The target is small ribosomal subunit protein eS17: MGNIRQTNIKNISERLINNYQNVFSKDFEKNKHLVTKYSTIKSKVIRNRVAGYITRRMSLKTTITE

The starting antibody Fv, with heavy (HC) and light (LC) chains each numbered sequentially: VH: QVQLQQPGAELVKPGASVKLSCKASGYTFTSYSINWVKQRPGQGLEWIGNVYPFTGNTNYNEKFKNKATLTVDTSSSTAYMQLSSLTSDDSAFYYCVRDGLKGFAYWGQGTLVTVSA VL: EIVMTQAAPSVPVTPGESVSISCRSSKSLYEEYIARFMNWFLQRPGQSPQLLIYRVSNRFSGVPDRFSGSGSETAFTLRTSRVEAEDVGVYYCMQSFRIPPTFGSGTKLELK

Predicted complex (target, then binder):
């Protein structure tokens, strides 16, 4: 398990979303838990950044085009 | 302690529908998906689908998308599966399962559905 | 959809023997940063399945340490040393690495 940089946060988050798209929500605390379950990330800081990215991404999905 | 309570048996007629319940306790119901698994007597396991109680989102095994409907009632911490247009092929045990951090660790005891004229 | 194959439908055993049960996936269960949910269950007669191993090699709480799991990207093994009478039943592998989750057909461990 290697170190994860800022650009890797986006890449990891998109991998999780693509693999588990119907799983994540607009709730950061729920997404944090799901990132822990579905990833190999060990760092709490990086896990939280990934969950934050996913949360913002899910919030964007509910705007306008529906 | 995590528990999933299911009724033991349902006897139903061909062509009818049945709604199976799965009452969860011992954890925050909205934190984990409820999954449903079919097992005909003496046979293997088939995943039917799941529901995420926080959002109501579902995923279905394509084989069951026209047979099963999955819902939740978060106020009672209960998941439901409705099986429609019952035939003898639907006679089986049906389990509910919580998919938590360690996967499918907590199973209900199963409901035996018997479809008989 | 990922097919999980358990080639042996049954394995006869004598108490005290060591046994291996195999499972193969039709697609890789590896992707960097993604948890590798390939799991093993034991179903004893008249009971619900019980989780033995999650994420390839982790024993679930309360599972005897004579059970171990290992695997590559597509080939997985459950091992149990010193088989006991309580180990009799059907063993299922299952992947929940991708949606939809899928089970193997089962391998029955039976006393000889």
């Amino acid at each position: 398990m290697g170190n994860i940089r800022q650009t890797n946060i986006k890449n990891i988050s998109e991998r999780l979303i693509n693999n588990y798209q119907n799983v994540f929500s607009k709730d950061f605390e729920k997404n944090k838990h799901l990132v822990t379950k579905y990833s190999t990330i060990k760092s709490k800081v990086i896990r939280n950044r990934v969950a934050g990215y996913i949360t913002r991404r899910m919030s964007l999905k509910t705007t306008i085009t529906e | 302690q995590v528990q999933l309570q299911q009724p033991g048996a349902e006897l139903v007629k061909p062509g009818a529908s049945v709604k199976l319940s799965c009452k969860a306790s011992g954890y925050t119901f909205t934190s984990y998906s409820i999954n449903w698994v079919k097992q005909r007597p003496g046979q293997g396991l088939e995943w039917i689908g799941n529901v995420y109680p926080f959002t109501g989102n579902t995923n279905y095994n394509e084989k069951f998308k026209n047979k099963a409907t999955l819902t939740v009632d978060t106020s009672s911490s209960t998941a439901y599966m409705q099986l429609s247009s019952l035939t003898s092929d639907d006679s089986a045990f049906y389990y509910c399962v919580r998919d938590g951090l360690k996967g499918f660790a907590y199973w209900g005891q199963g409901t035996l559905v018997t479809v008989s004229a | 959809e990922i097919v999980m194959t358990q080639a042996a439908p049954s394995v006869p055993v004598t108490p005290g023997e060591s046994v291996s049960i195999s499972c193969r996936s039709s697609k890789s269960l590896y992707e960097e940063y993604i948890a590798r949910f390939m799991n093993w269950f034991l179903q004893r007669p008249g009971q619900s399945p019980q989780l033995l191993i999650y994420r390839v090699s982790n024993r679930f709480s309360g599972v005897p340490d004579r059970f171990s799991g290992s695997g590559s990207e597509t080939a997985f093994t459950l091992r149990t040393s010193r088989v006991e009478a309580e180990d009799v039943g059907v063993y299922y592998c299952m992947q929940s690495f991708r949606i939809p989750p899928t089970f193997g057909s089962g391998t029955k461990l039976e006393l000889k």

All structures and binding changes here are computed predictions, not measurements.

What happens when HC Y32A + LC F97L removes two aromatic rings from the starting design?

Result: The candidate is predicted to bind much more weakly. HC Tyr32 originally rests against target His33, while LC Phe97 makes backbone hydrogen bonds to target Asn19 and Tyr20. The candidate cannot be placed reliably on the target, so its contacts are unknown.

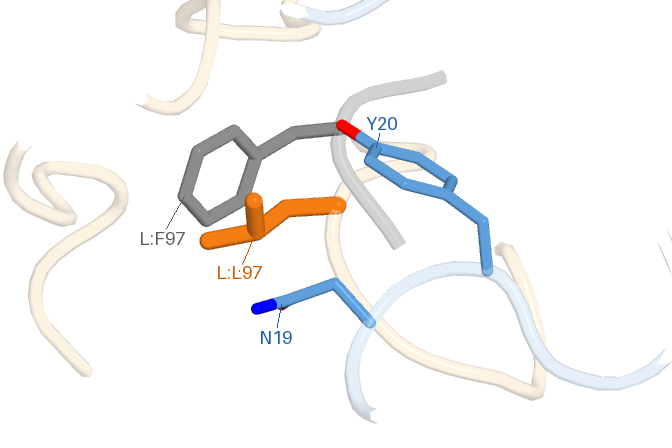
LC F97L beside target Asn19 and Tyr20, with the old side chain gray, the new one orange and target residues blue. Dashes in these pictures mark polar contacts in a single prediction; the text follows the consensus of the predictions, so the two can differ.

How does HC Y52V + HC D99A fare?

Result: Much weaker binding is predicted, again with no dependable structure. In the starting design, HC Tyr52 leans on target Val23 and HC Asp99 forms a salt bridge with target Lys37. Alanine cannot pair with that charge, though either replacement could be responsible.

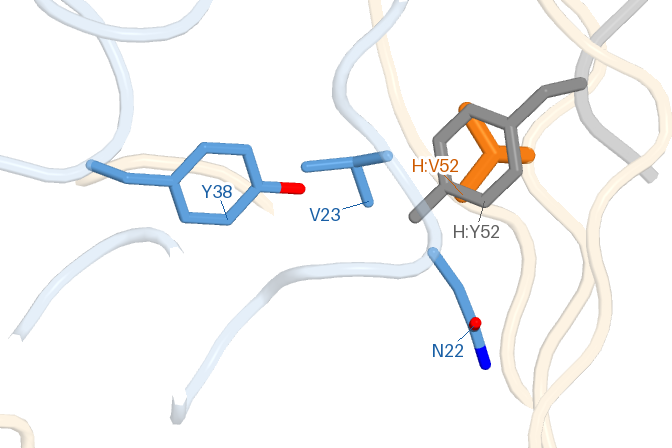
HC Y52V near target Asn22, Val23 and Tyr38.

What about HC Y32Q + LC E32W?

Result: This pair is also expected to bind far more weakly. Glutamine replaces the ring against target His33, and bulky tryptophan replaces an acid that grazes target Arg15. The modelled arrangement is too uncertain to explain the loss.

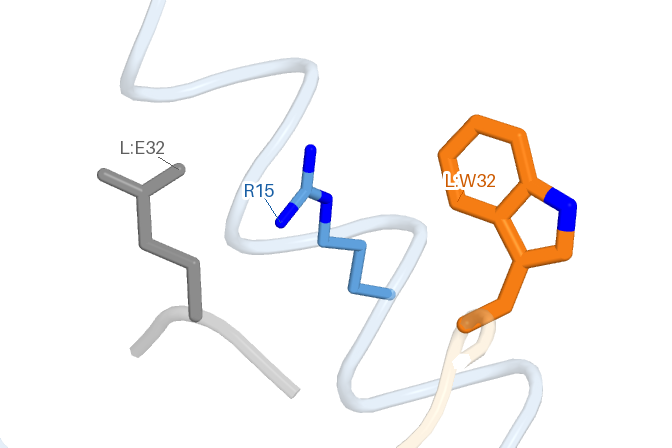
LC E32W, overlaid on the earlier design's pose, beside target Arg15.

What does HC Y32D + HC Y52I do?

Result: It is predicted to bind more tightly and becomes the current lead. HC Ile52 keeps the hydrophobic contact with target Val23 using a smaller side chain. HC Asp32 only brushes target His33, where tyrosine packed, but an acid may be a good polar partner for histidine.

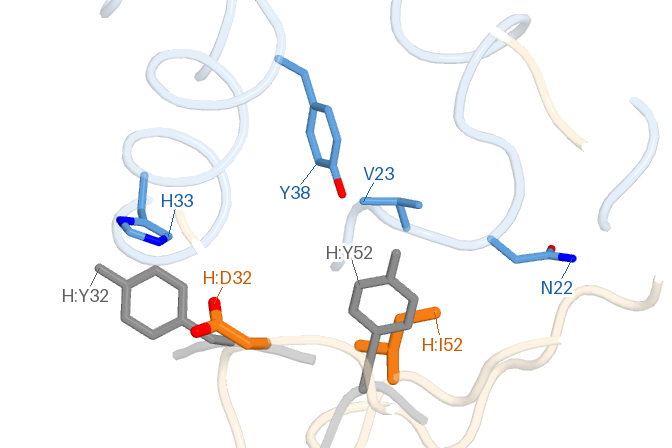
HC Y32D + HC Y52I with target Asn22, Val23, His33 and Tyr38.

Building on that, how does LC I34L + LC F60L compare?

Result: Predicted binding tightens, and both replacements join the current lead. LC Ile34 contacts target Arg15, Leu16 and Tyr20, whereas leucine settles against target Leu16 and Asn19. Its different branching may suit this helix. LC position 60 has no stable target contact before or after, although an indirect contribution is possible.

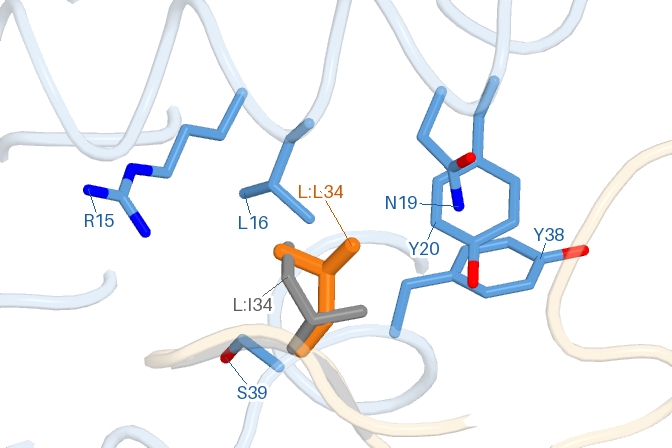
LC I34L among target Arg15, Leu16, Asn19 and Tyr20.

What follows from HC D32G + LC F97L?

Result: The candidate is modelled as binding much more weakly. In the current lead, HC Asp32 now hydrogen-bonds to target His33, and glycine gives that up. LC Leu97 keeps the backbone bond to target Asn19 but loses the one to Tyr20. HC Asp99 and HC Leu101 also lose contacts with target Lys37.

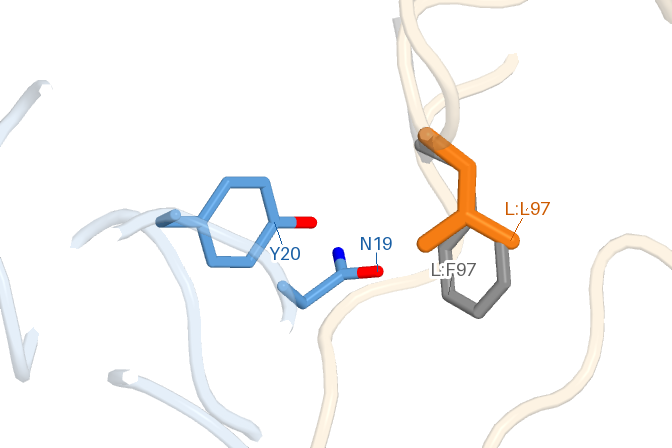
LC F97L next to target Asn19 and Tyr20.

And if the pair is HC S31I + LC F97L?

Result: Predicted binding is far weaker. HC Ile31 fits against target Lys30, His33 and Leu34, where serine has little contact, but HC Asp32 loses its hydrogen bond. LC Leu97 loses both backbone bonds. Every candidate carrying this leucine has fared badly, suggesting that the ring helps position the loop.

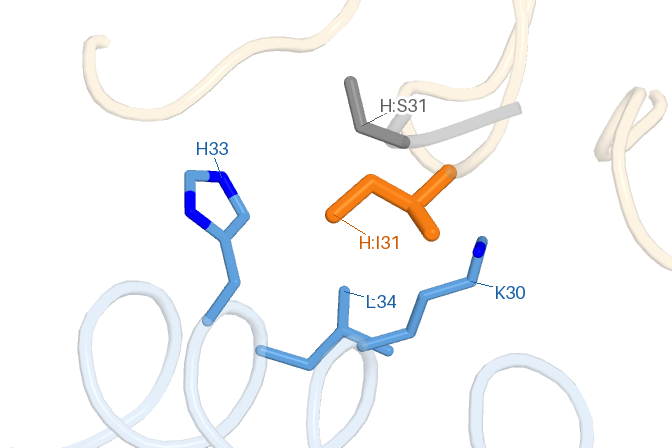
HC S31I with target Lys30, His33 and Leu34.

Where does HC D32Y + LC R98Q take the design?

Result: It is predicted to bind much more weakly. The restored HC Tyr32 makes no lasting contact, so the hydrogen bond to target His33 disappears. LC Arg98 both lies against and hydrogen-bonds to target Asn19, which the shorter glutamine hardly reaches.

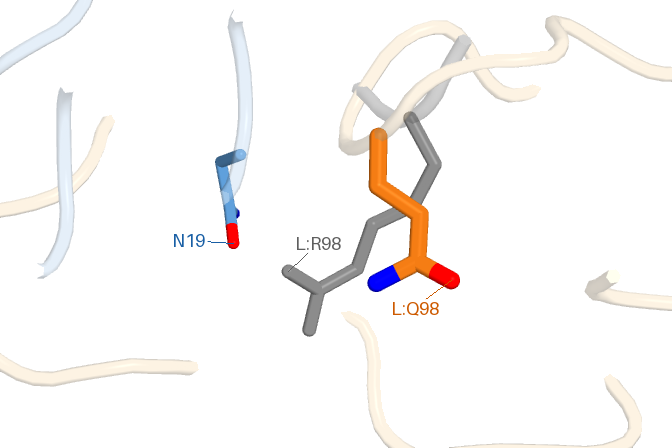
LC R98Q beside target Asn19.

What is the effect of HC I52G + HC G100E?

Result: Predicted binding is essentially unchanged, and the current lead stays. HC Gly52 gives up the contact with target Val23, while HC Glu100 retains glycine's backbone bond to target Lys37. The lost packing may be dispensable, or offset by a new contact between LC Phe37 and target Tyr38.

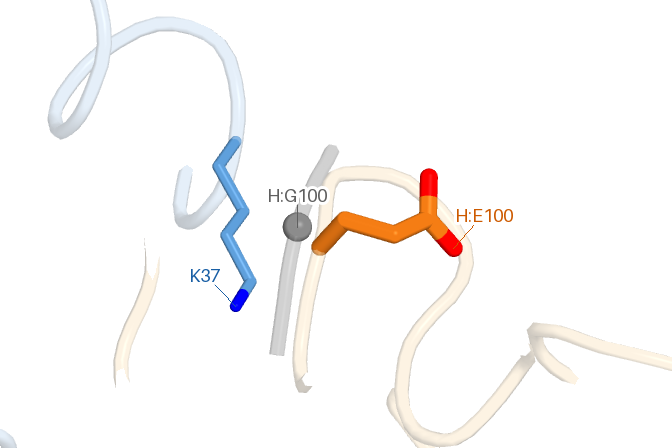
HC G100E beside target Lys37.

How does the interface respond to HC N59K + LC E32Y?

Result: The candidate is expected to bind more weakly. Both positions go from marginal to definite contacts, HC Lys59 against target Asn22 and LC Tyr32 through a backbone bond to target Arg15. However, HC Asp32 loses its bond to target His33 and LC Phe97 its bond to target Asn19, which may outweigh the gains.

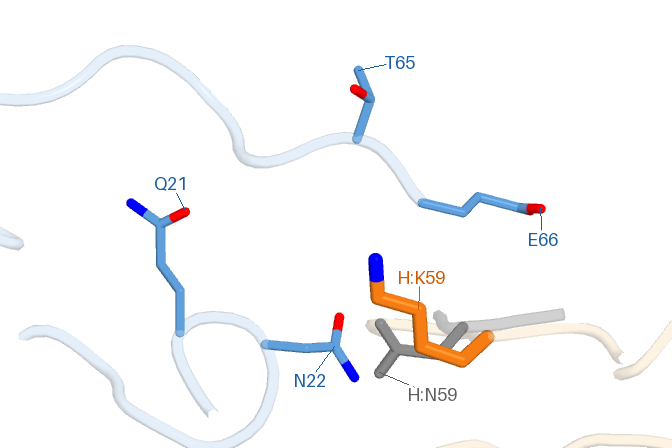
HC N59K near target Gln21 and Asn22.

What comes of HC S31D + LC M38L?

Result: This candidate is predicted to bind more tightly and takes over as the current lead. Where serine only skims the surface, HC Asp31 forms a salt bridge with target Lys30. That charge pairing is the likeliest explanation, although LC position 38, with no persistent target contact in either form, might help shape its loop.

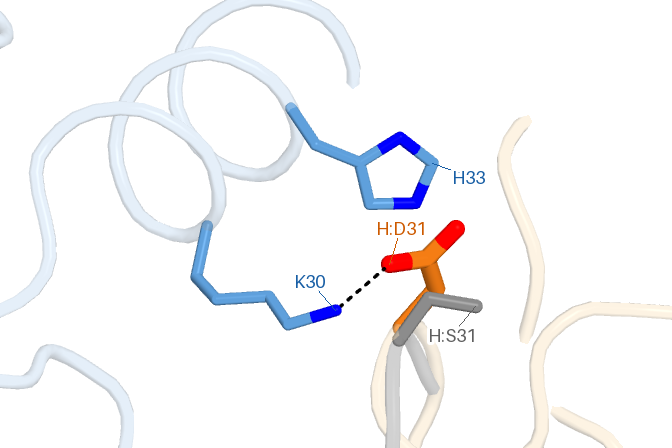
HC S31D with target Lys30 and His33.

How does HC D31S + LC F97Y measure up?

Result: Weaker binding is predicted. Returning to serine removes the salt bridge to target Lys30. LC Tyr97 adds only a hydroxyl to the ring, yet it keeps just the backbone bond to target Tyr20 and loses the one to Asn19.

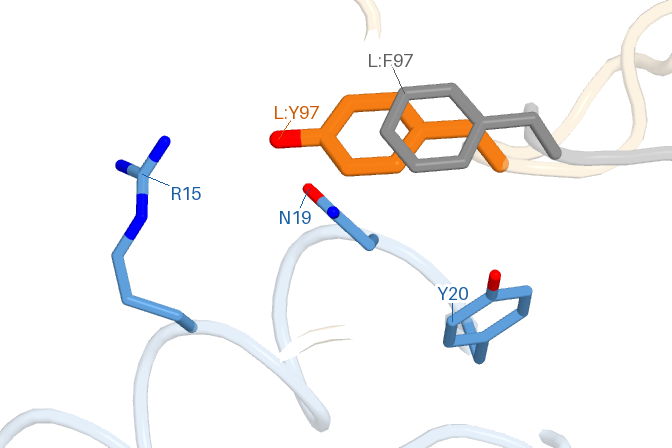
LC F97Y near target Arg15, Asn19 and Tyr20.

What if HC D31S + LC L34I restores two starting residues?

Result: The design is predicted to bind far more weakly. The bridge to target Lys30 goes again, LC Ile34 contacts target Tyr20 instead of Asn19, and LC Phe97 loses its bond to that asparagine. The drop exceeds the previous candidate's, consistent with a preference for leucine at LC position 34.

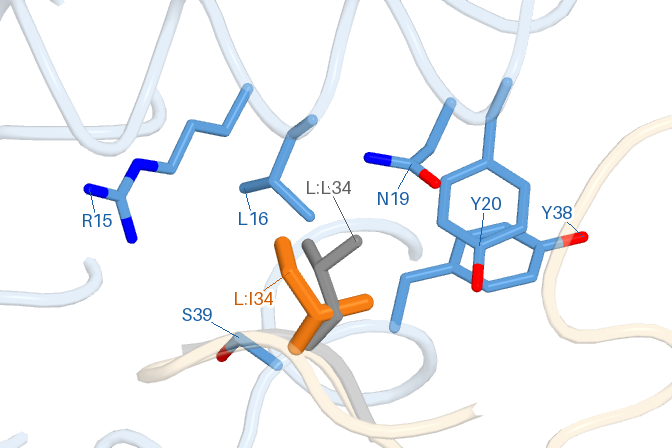
LC L34I among target Arg15, Leu16, Asn19 and Tyr20.

What do the new rings in HC F54H + LC L34W do?

Result: Modelled binding weakens. HC His54 keeps phenylalanine's contacts with target Asp27 and Lys30 but misses Ser25. LC Trp34 still meets target Arg15 and Asn19 but loses Leu16, so the larger side chain seems to fit this hydrophobic spot less well.

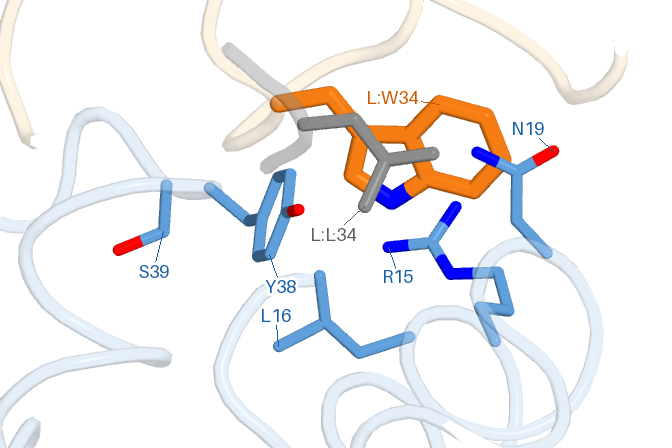
LC L34W with target Arg15, Leu16 and Asn19.

How about HC G100W + LC Y33M?

Result: The pair is computed to bind much more weakly. Both positions keep their backbone bonds, and LC Met33 adds target Ile41 to tyrosine's contact with Ile12. HC Leu101 does lose target His33, perhaps because the neighboring tryptophan shifts the loop, but the contacts do not explain so large a drop.

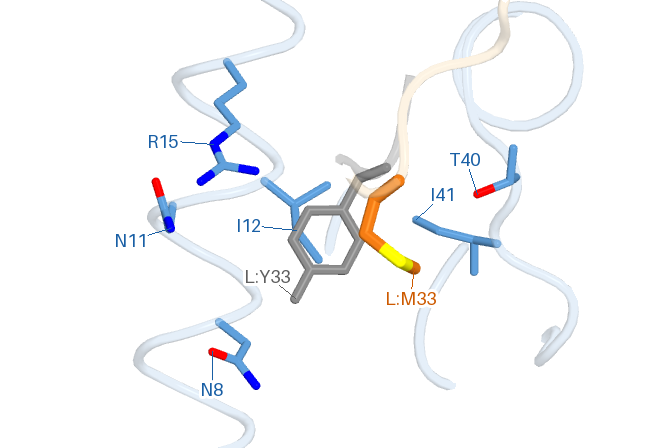
LC Y33M near target Ile12, Thr40 and Ile41.

What happens with the adjacent replacements HC D99E + HC G100Y?

Result: Predicted binding weakens sharply. HC Glu99 keeps the charge and the backbone bond to target Lys37, but not the salt bridge, possibly because it is one carbon longer. HC Tyr100 loses glycine's backbone bond to the same lysine. Contacts with target Lys30 and His33 are lost as well.

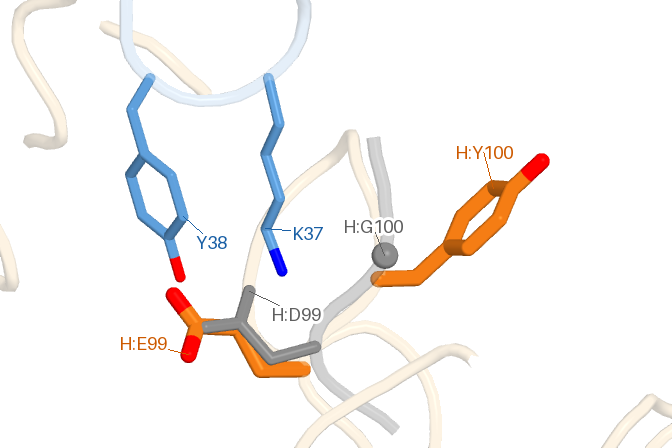
HC D99E + HC G100Y beside target Lys37 and Tyr38.

What does exchanging two leucines through HC L101G + LC L34E do?

Result: The candidate is expected to bind far more weakly. HC Gly101 has no side chain to lay against target His33 and Lys37. LC Glu34 trades its packing along the target helix for a salt bridge to Arg15, while LC Glu31 loses its own bridge to that arginine. The new charge pair thus appears merely to replace an existing one.

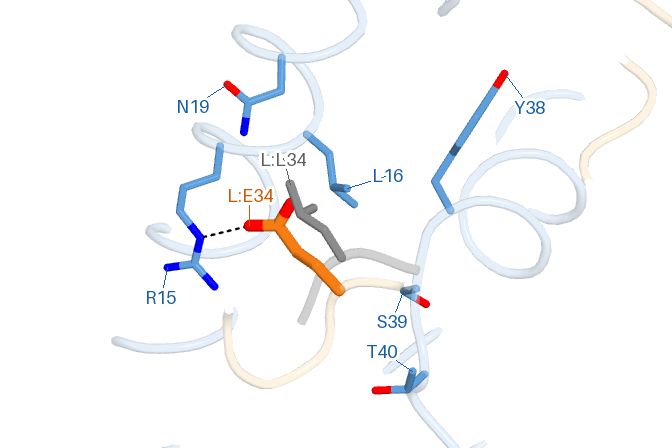
LC L34E among target Arg15, Leu16 and Asn19.

The best design carries HC S31D + HC Y32D + HC Y52I + LC I34L + LC M38L + LC F60L. Its interface is modelled with confidence, and it is predicted to bind much more tightly than the start.

Its sequence is: VH: QVQLQQPGAELVKPGASVKLSCKASGYTFTDDSINWVKQRPGQGLEWIGNVIPFTGNTNYNEKFKNKATLTVDTSSSTAYMQLSSLTSDDSAFYYCVRDGLKGFAYWGQGTLVTVSA VL: EIVMTQAAPSVPVTPGESVSISCRSSKSLYEEYLARFLNWFLQRPGQSPQLLIYRVSNRLSGVPDRFSGSGSETAFTLRTSRVEAEDVGVYYCMQSFRIPPTFGSGTKLELK

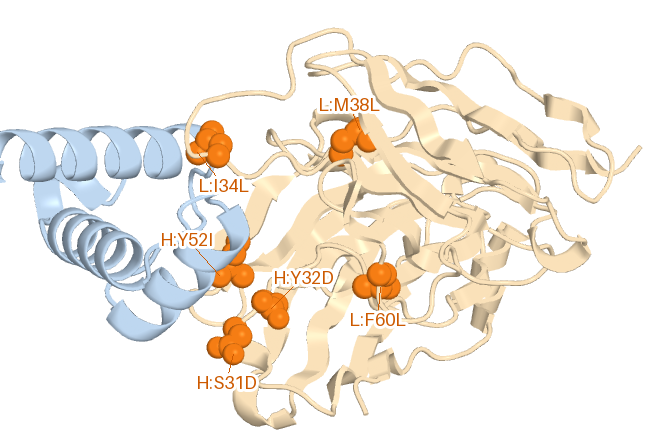
The final complex, with the target pale blue, the binder pale orange and side chains that differ from the start as orange spheres.

So what does eS17 want from a binder? Because replacements come in pairs, individual preferences are inferences. The predictions favor short acidic side chains facing target Lys30, His33 and Lys37, supplied by HC Asp31, Asp32 and Asp99, with HC Phe54 and HC Leu101 packing alongside. Along target Arg15 to Tyr20, they favor LC Leu34 for hydrophobic fit, LC Phe97 with its two backbone bonds, and the long LC Arg98 reaching target Asn19. LC Tyr33 and LC Ala35 add backbone pairing with target Thr40 and Tyr38.

HC position 52 looks more forgiving, and HC position 100 accepts glutamate in one pairing, though both candidates with a large ring there fare poorly. The predictions also argue against trimming HC Leu101, lengthening HC Asp99, putting bulk or a negative charge at LC position 34, and gaining new contacts at the cost of the hydrogen bonds to target His33 and Asn19.